# Minibinder variants against chemotaxis protein CheW

Target, CheW: MQGTGFDQYIEFGIANEQYAIRIQDIHEIIKLQDITEIPNVLPYVRGVINLRGKIVPVISLRSLFRMEDQSYSKQTRIIVVHHKDEKIGIVVDRVNKVTTFSDIQPPPERVGGNEGHMFTGIGLTQSGLVGILQLDEVLLHEQE

Starting binder: SRRILRQLRREYLAAGMSEDEFRELERAFRRARRAYRRGDEREFLRFAGQFLSVIIRFWNRNEDDELDKISYRVELFVQ

The two are predicted to dock like this:
Amino acid sequence: MQGTGFDQYIEFGIANEQYAIRIQDIHEIIKLQDITEIPNVLPYVRGVINLRGKIVPVISLRSLFRMEDQSYSKQTRIIVVHHKDEKIGIVVDRVNKVTTFSDIQPPPERVGGNEGHMFTGIGLTQSGLVGILQLDEVLLHEQE
Amino acid sequence: SRRILRQLRREYLAAGMSEDEFRELERAFRRARRAYRRGDEREFLRFAGQFLSVIIRFWNRNEDDELDKISYRVELFVQ
């Protein structure tokens, strides 16, 4: 069970909600670059980016979480995670900080309007709740 | 490697990172690399997190579009 005092997370925001991914799952964090759209792919797949000659698919958590689309900003980042043998980019509105959680609760049945199985836990902080993503569920979003 | 750090220093200071911020980043980088070579995953992640924290704080205090050269990449530590 990760989530003790030595596990570190990247906290990031989408709209008014905060989420987190373990640092060990992160390959790279970059500023937004042009995303080449690919027709007839899964609805939450925005397209691909070229990372030094490698083609990396990029997904929108806003689309996955059924949030309204929003124009990108100067704070927009792509968090590239390593999942199995592949790299996948995740577009987020902003990256807040590296943090730890002293208190992690099991996710409830729903988190911010999403199924609780999309999360491994809820980090409790003085500034609010942080949804810790279950990457296996987020990146295998084909059952909907 | 010393070449990687010299390149990062030049680019990051030119982007507006202070000398003190870069020293913090440099210390974290060296400690993370040392931990990686020892196979100490826990310490590696701790210091990689410190490295990343400097970058995120720098990003968040700057509104300039010219910060695109400052990034986090795990491969920096395995050279």

All structures here were predicted, and each verdict on binding came from a computed assessment of the interface, with nothing measured.

## R46V

R46V, in the binder's third helix, came out level with the starting design in the prediction. The arginine had formed a backbone hydrogen bond with target Q8, whereas valine only grazed that residue, so the bond seemed dispensable. The starting design remained the template, meaning the best design so far.

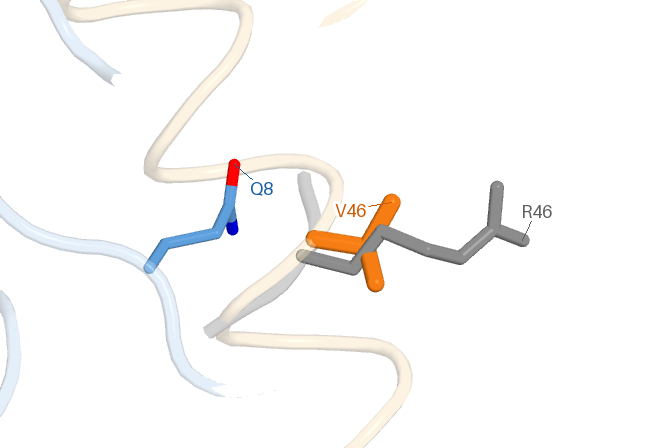
R46V near target Q8, with the old side chain in gray, the new one in orange and target residues in blue. These views use one predicted model apiece and draw its polar contacts as dashes; some don't hold up in repeat predictions, and the text doesn't count them.

## R42W

Changing R42 to tryptophan, in the same helix, also produced a tie. Arginine had just brushed target F6, while the large indole lay against T4, G5, F6 and D7. Binder D64 gained a salt bridge to target K74, but the R46 bond to Q8 and the packing of binder V74 on target H27 disappeared. Covering more of the target's N-terminus brought no net benefit.

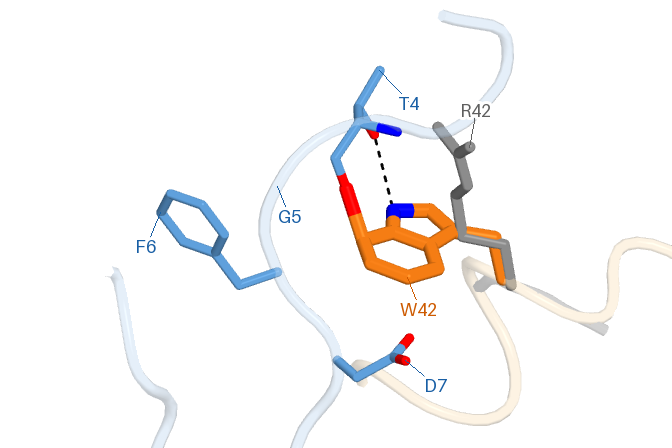
R42W with target T4, G5, F6 and D7.

## S53R

With S53R, the prediction again showed no real difference. The longer side chain kept serine's packing on target V98 and added a hydrogen bond to Q8. Neighboring binder L52, however, traded target I29 and V98 for I23, which may have offset the new bond.

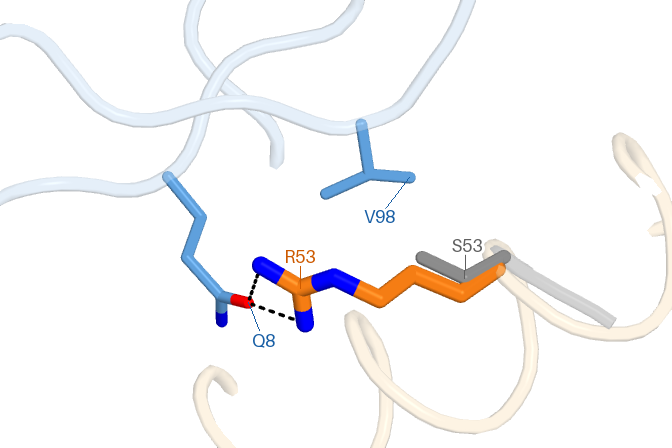
S53R with target Q8 and V98.

## R42E

The R42E variant came out ahead in the prediction and became the template. Glutamate lightly touched target Q2 through G5 instead of F6, and binder R46 lost its bond to Q8. Such faint contacts did not explain the gain, although relieving charge repulsion on an arginine-rich binder was one possibility.

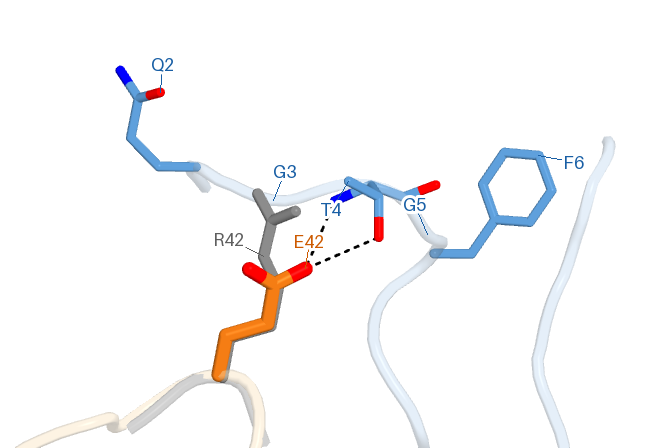
R42E with target Q2, G3, T4, G5 and F6.

## D65N and R73P

Together, D65N and R73P, in the loop after the third helix, finished even with the template. Position 65 exchanged a salt bridge with target K74 for hydrogen bonds to K31. R73 had rested against target E28 and R52, and proline removed both that packing and the close approach of like charges. The binder shifted, with its L52 leaving target I10, I29 and V98 for I23, so gains and losses may have canceled.

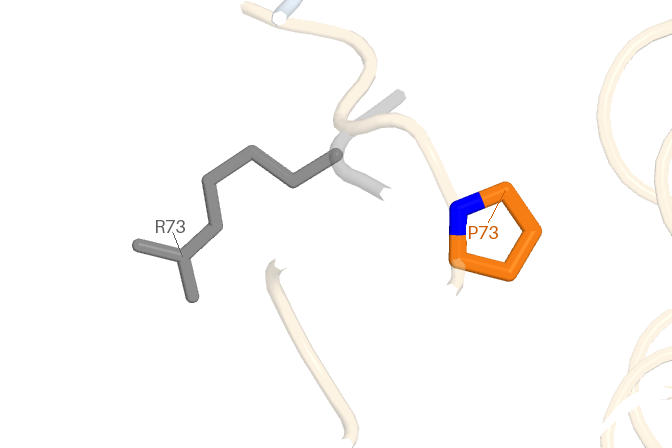
R73P, with the old binder overlaid on the new pose and no target residue near enough to draw.

## Y72E

Y72E came out behind in the prediction and was dropped. This loop tyrosine had packed on target I26 and paired its backbone with I29, as neighboring strands do. Glutamate did neither and only skimmed I30. Binder L52 also lost target I29 and V98, and binder E75 approached the like-charged E28, although D68 gained a salt bridge to target K31. A charged side chain was probably a poor substitute for a ring beside these isoleucines.

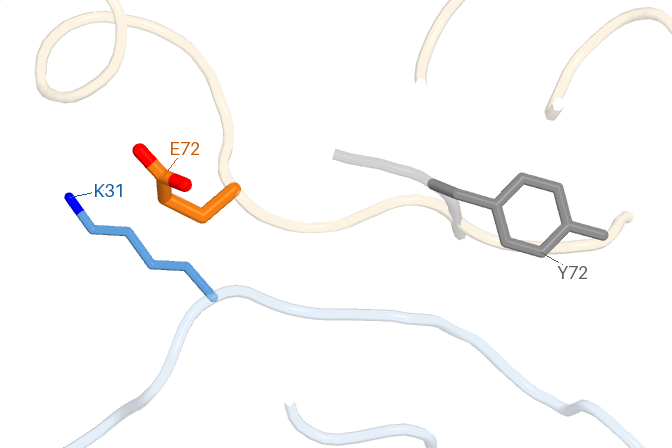
Y72E near target K31, with the old binder overlaid on the new pose.

## D68L

The loop change D68L left the predicted standing about the same. Aspartate had packed against target K31, which leucine hardly reached, and binder V74 lost its packing on target H27. A greasy side chain apparently offered nothing beside this lysine.

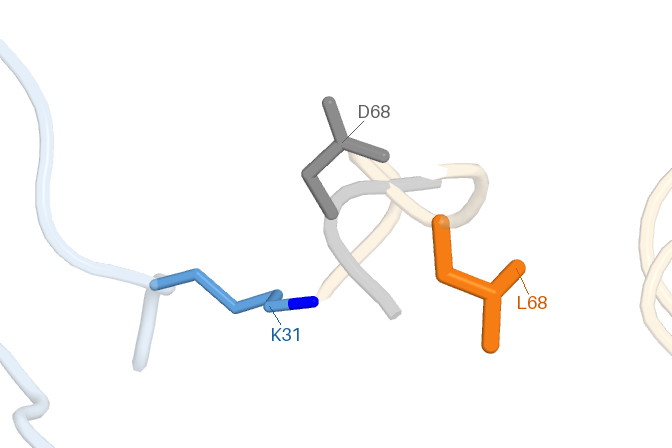
D68L with target K31.

## L67R

L67R moved ahead in the prediction and was carried forward. Neither side chain held a lasting contact with CheW, so the effect was presumably indirect, perhaps through the shape of the loop. Binder D68 gained a salt bridge to target K31 and Y72 gained packing on I29, while N60 lost its hydrogen bond to the target V95 backbone.

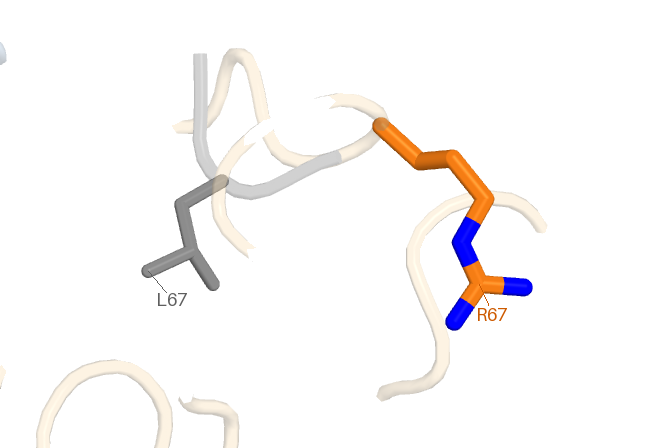
L67R, with the old binder overlaid on the new pose and no target residue within drawing range.

## S71M

Putting methionine in place of loop residue S71 left the variant behind in the prediction. Serine had sat against target I30, and methionine reached I29 as well. Binder N60 recovered its bond to V95, but L52 lost target I29 and V98, and the D68 salt bridge broke. The extra bulk may have disturbed how the helix and loop sat together on the target.

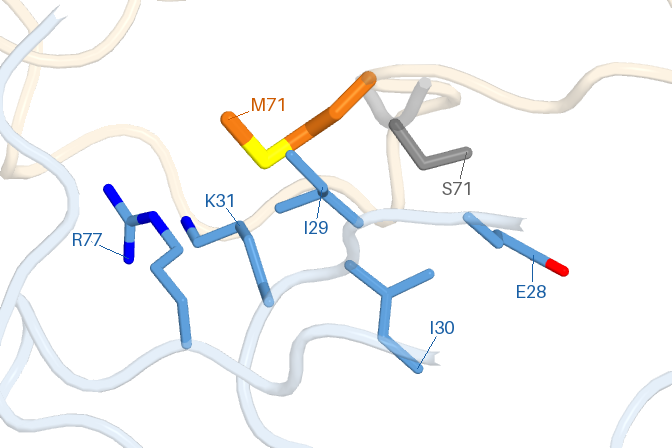
S71M with target E28, I29, I30, K31 and R77.

## E63P and D68N

The loop pair E63P and D68N came out ahead in the prediction, giving a new template. E63 had only brushed target K74, whereas proline packed on Q75. At position 68, the salt bridge and packing with target K31 gave way to a backbone hydrogen bond. Binder N60 regained its bond to V95, and W59 lost contact with K31. Proline may have stiffened the loop, but neither change was tested alone, so the credit belonged to the pair.

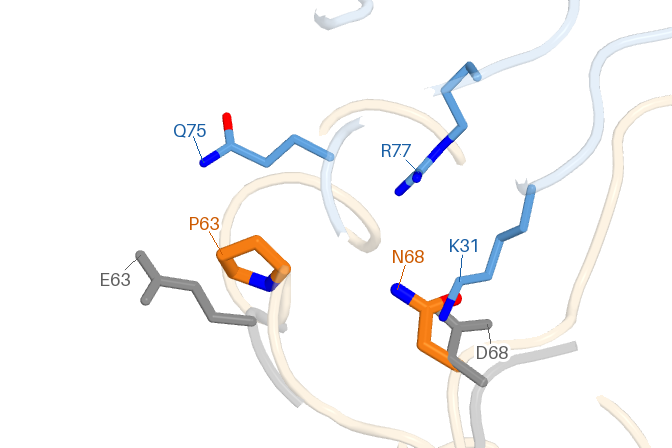
E63P and D68N with target K31, Q75 and R77.

## Y72F

Y72F fell far behind in the prediction. Phenylalanine kept the packing on target I26 and the backbone bond with I29, but no longer packed on I29, and binder P63 lost target Q75. That was a small rearrangement for so large a setback. Taken with Y72E, it suggested that both ring and hydroxyl mattered, though the contacts revealed no partner for the hydroxyl.

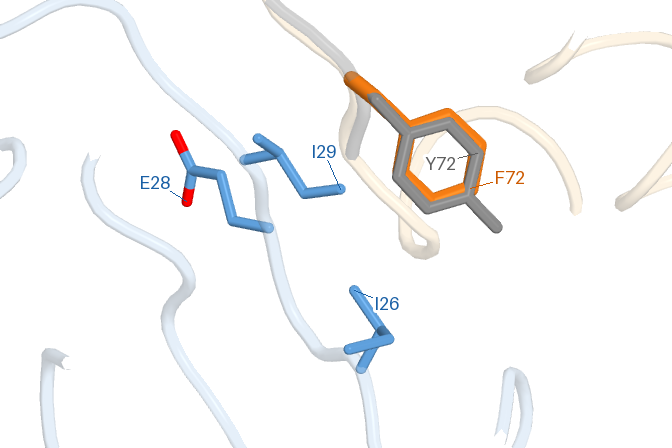
Y72F with target I26, E28 and I29.

## W59M and E66Q

Combining W59M in the third helix with E66Q in the loop put the variant behind in the prediction. Tryptophan had packed on target I29 and R77, while methionine lay against I30 and K31 and formed a backbone hydrogen bond with R77. Glutamine gave up E66's salt bridge to target K74. Binder N60 swapped target N96 for R77, and Y72 lost its packing on I29. Weaker coverage of I29 was a plausible cause, but the two changes could not be separated.

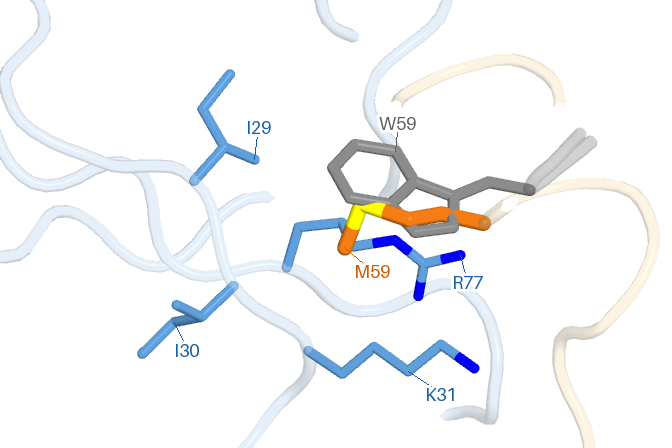
W59M with target I29, I30, K31 and R77.

## I4V

I4V, in the first helix, made no appreciable difference in the prediction. Neither residue engaged CheW. Binder P63 lost its packing on target Q75 here too, suggesting that this contact was not essential.

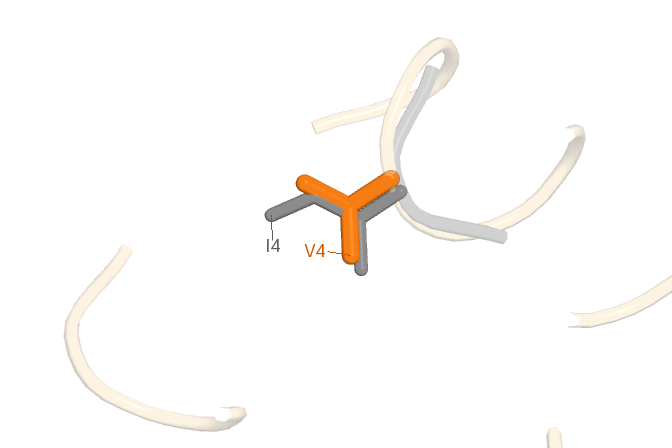
I4V, with no target residue close enough to show.

## K69N

With K69N the design came out ahead in the prediction, and the change was kept. Both lysine and asparagine only grazed target K31, so the contacts gave no clear explanation. Removing a positive charge from the loop near a target lysine may have eased repulsion.

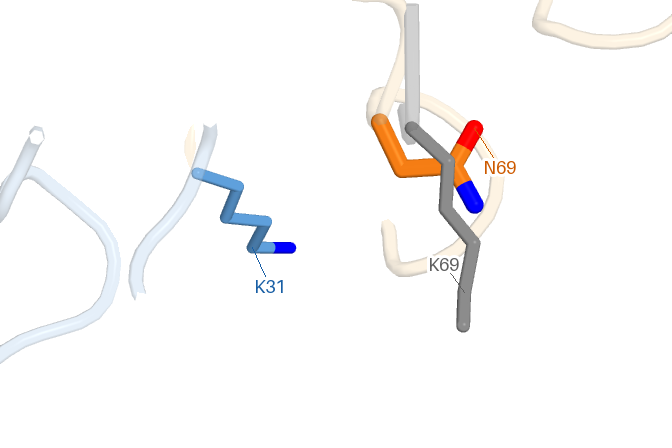
K69N with target K31.

## I70V

Trimming I70 to valine set the variant behind in the prediction. Neither side chain made a stable contact with the target, leaving the loss unexplained at the interface. Isoleucine may have supported the loop from within the binder.

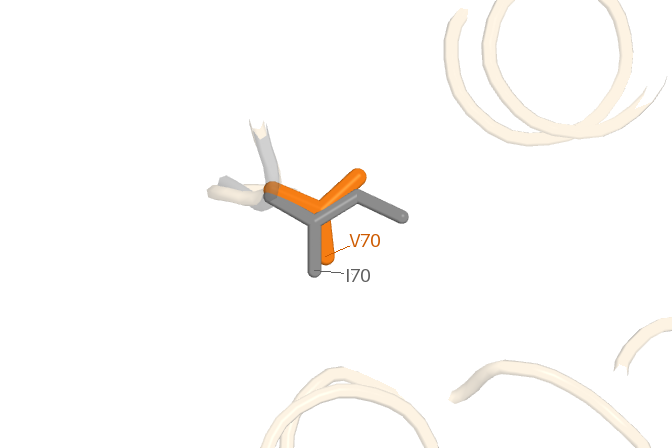
I70V, with no target residue near enough to appear.

## E66D and V74F

E66D with V74F ended up level with the template. Binder E66 had no steady partner in this template, and aspartate formed a salt bridge with target K74. In the fourth helix, phenylalanine kept valine's backbone bond and packing with target H27. Position 74 thus seemed to accept a larger side chain, at least in this pairing.

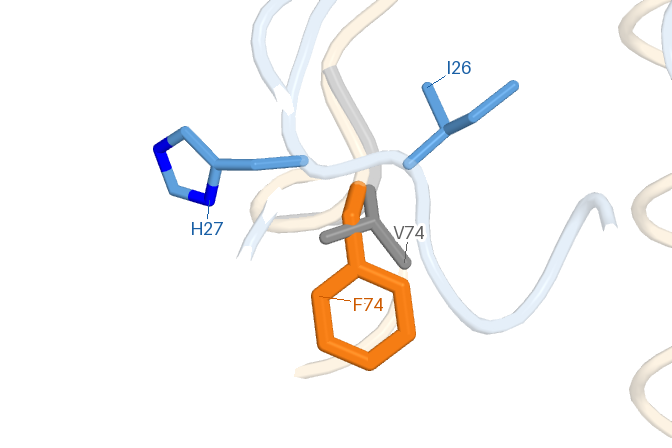
V74F with target I26 and H27.

## E75D

Shortening E75 to aspartate also drew even in the prediction. Glutamate had packed on target H27, while aspartate only skirted H27 and R52. That packing at the end of the interface appeared to matter little.

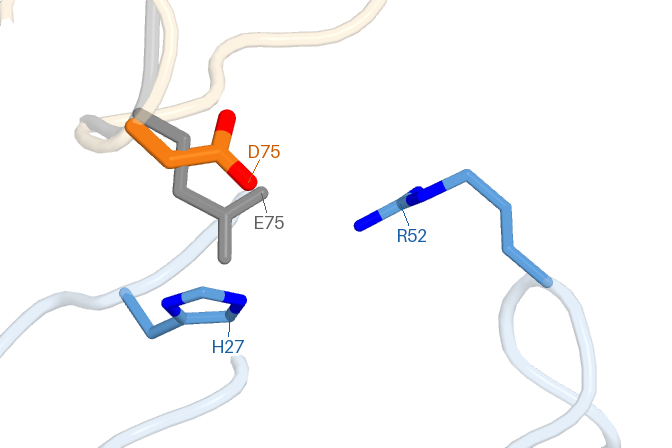
E75D with target H27 and R52.

## N60T

The N60T variant came out far behind in the prediction. From the end of the third helix, asparagine had hydrogen-bonded to the backbone of target V95 and N96, whereas threonine scarcely touched V95. The shorter, branched side chain probably lacked the reach and amide geometry needed to satisfy that stretch of backbone.

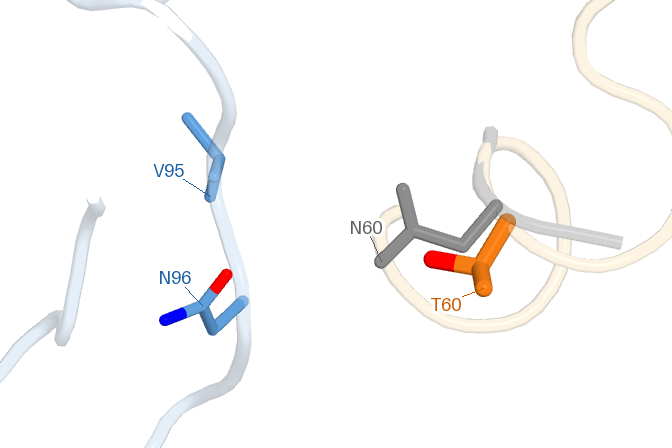
N60T with target V95 and N96.

## The final design and what CheW wants

The best design was the K69N variant, which also carried R42E, E63P, L67R and D68N. It came out far ahead of the start in the prediction, with a confidently modeled interface.

Final binder: SRRILRQLRREYLAAGMSEDEFRELERAFRRARRAYRRGDEEEFLRFAGQFLSVIIRFWNRNPDDERNNISYRVELFVQ

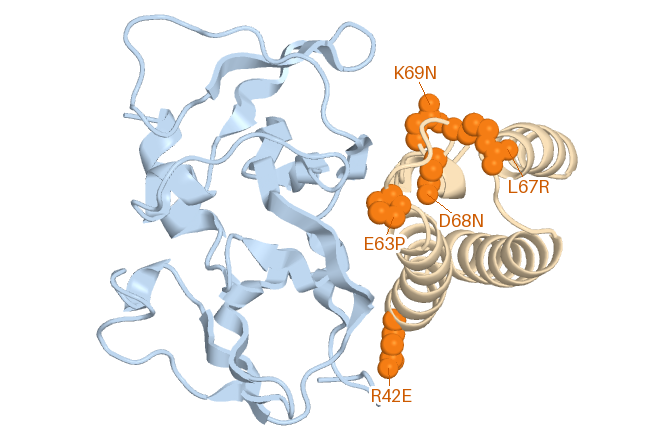
The final complex, with the target in pale blue, the binder in pale orange and the side chains that differ from the start as orange spheres.

The predictions favored a helix laying hydrophobic side chains across the target's strands: binder L52 on I10, I29 and V98, I56 on V95 and K97, and W59 on I29 and R77, with L45 on I23 and Q24 nearby. L45, L52 and I56 were never changed, so their importance rested on contacts alone. Binder positions 72 and 74 secured the rest through backbone bonds to target I29 and H27.

The strongest predicted preferences were for asparagine at binder position 60, bonding to the target backbone, and tyrosine at 72, against I26 and I29. Small serine at 71 and isoleucine at 70 also did better than their replacements. The gains came from peripheral positions: glutamate at 42, arginine at 67, neutral asparagine at 69, and proline at 63 paired with asparagine at 68.

The predictions argued against shortening N60 or I70, replacing Y72 even conservatively, enlarging S71, or giving up W59 and E66 together. Added contacts alone, such as tryptophan on the target's N-terminus or a salt bridge to its K74, brought no predicted advantage.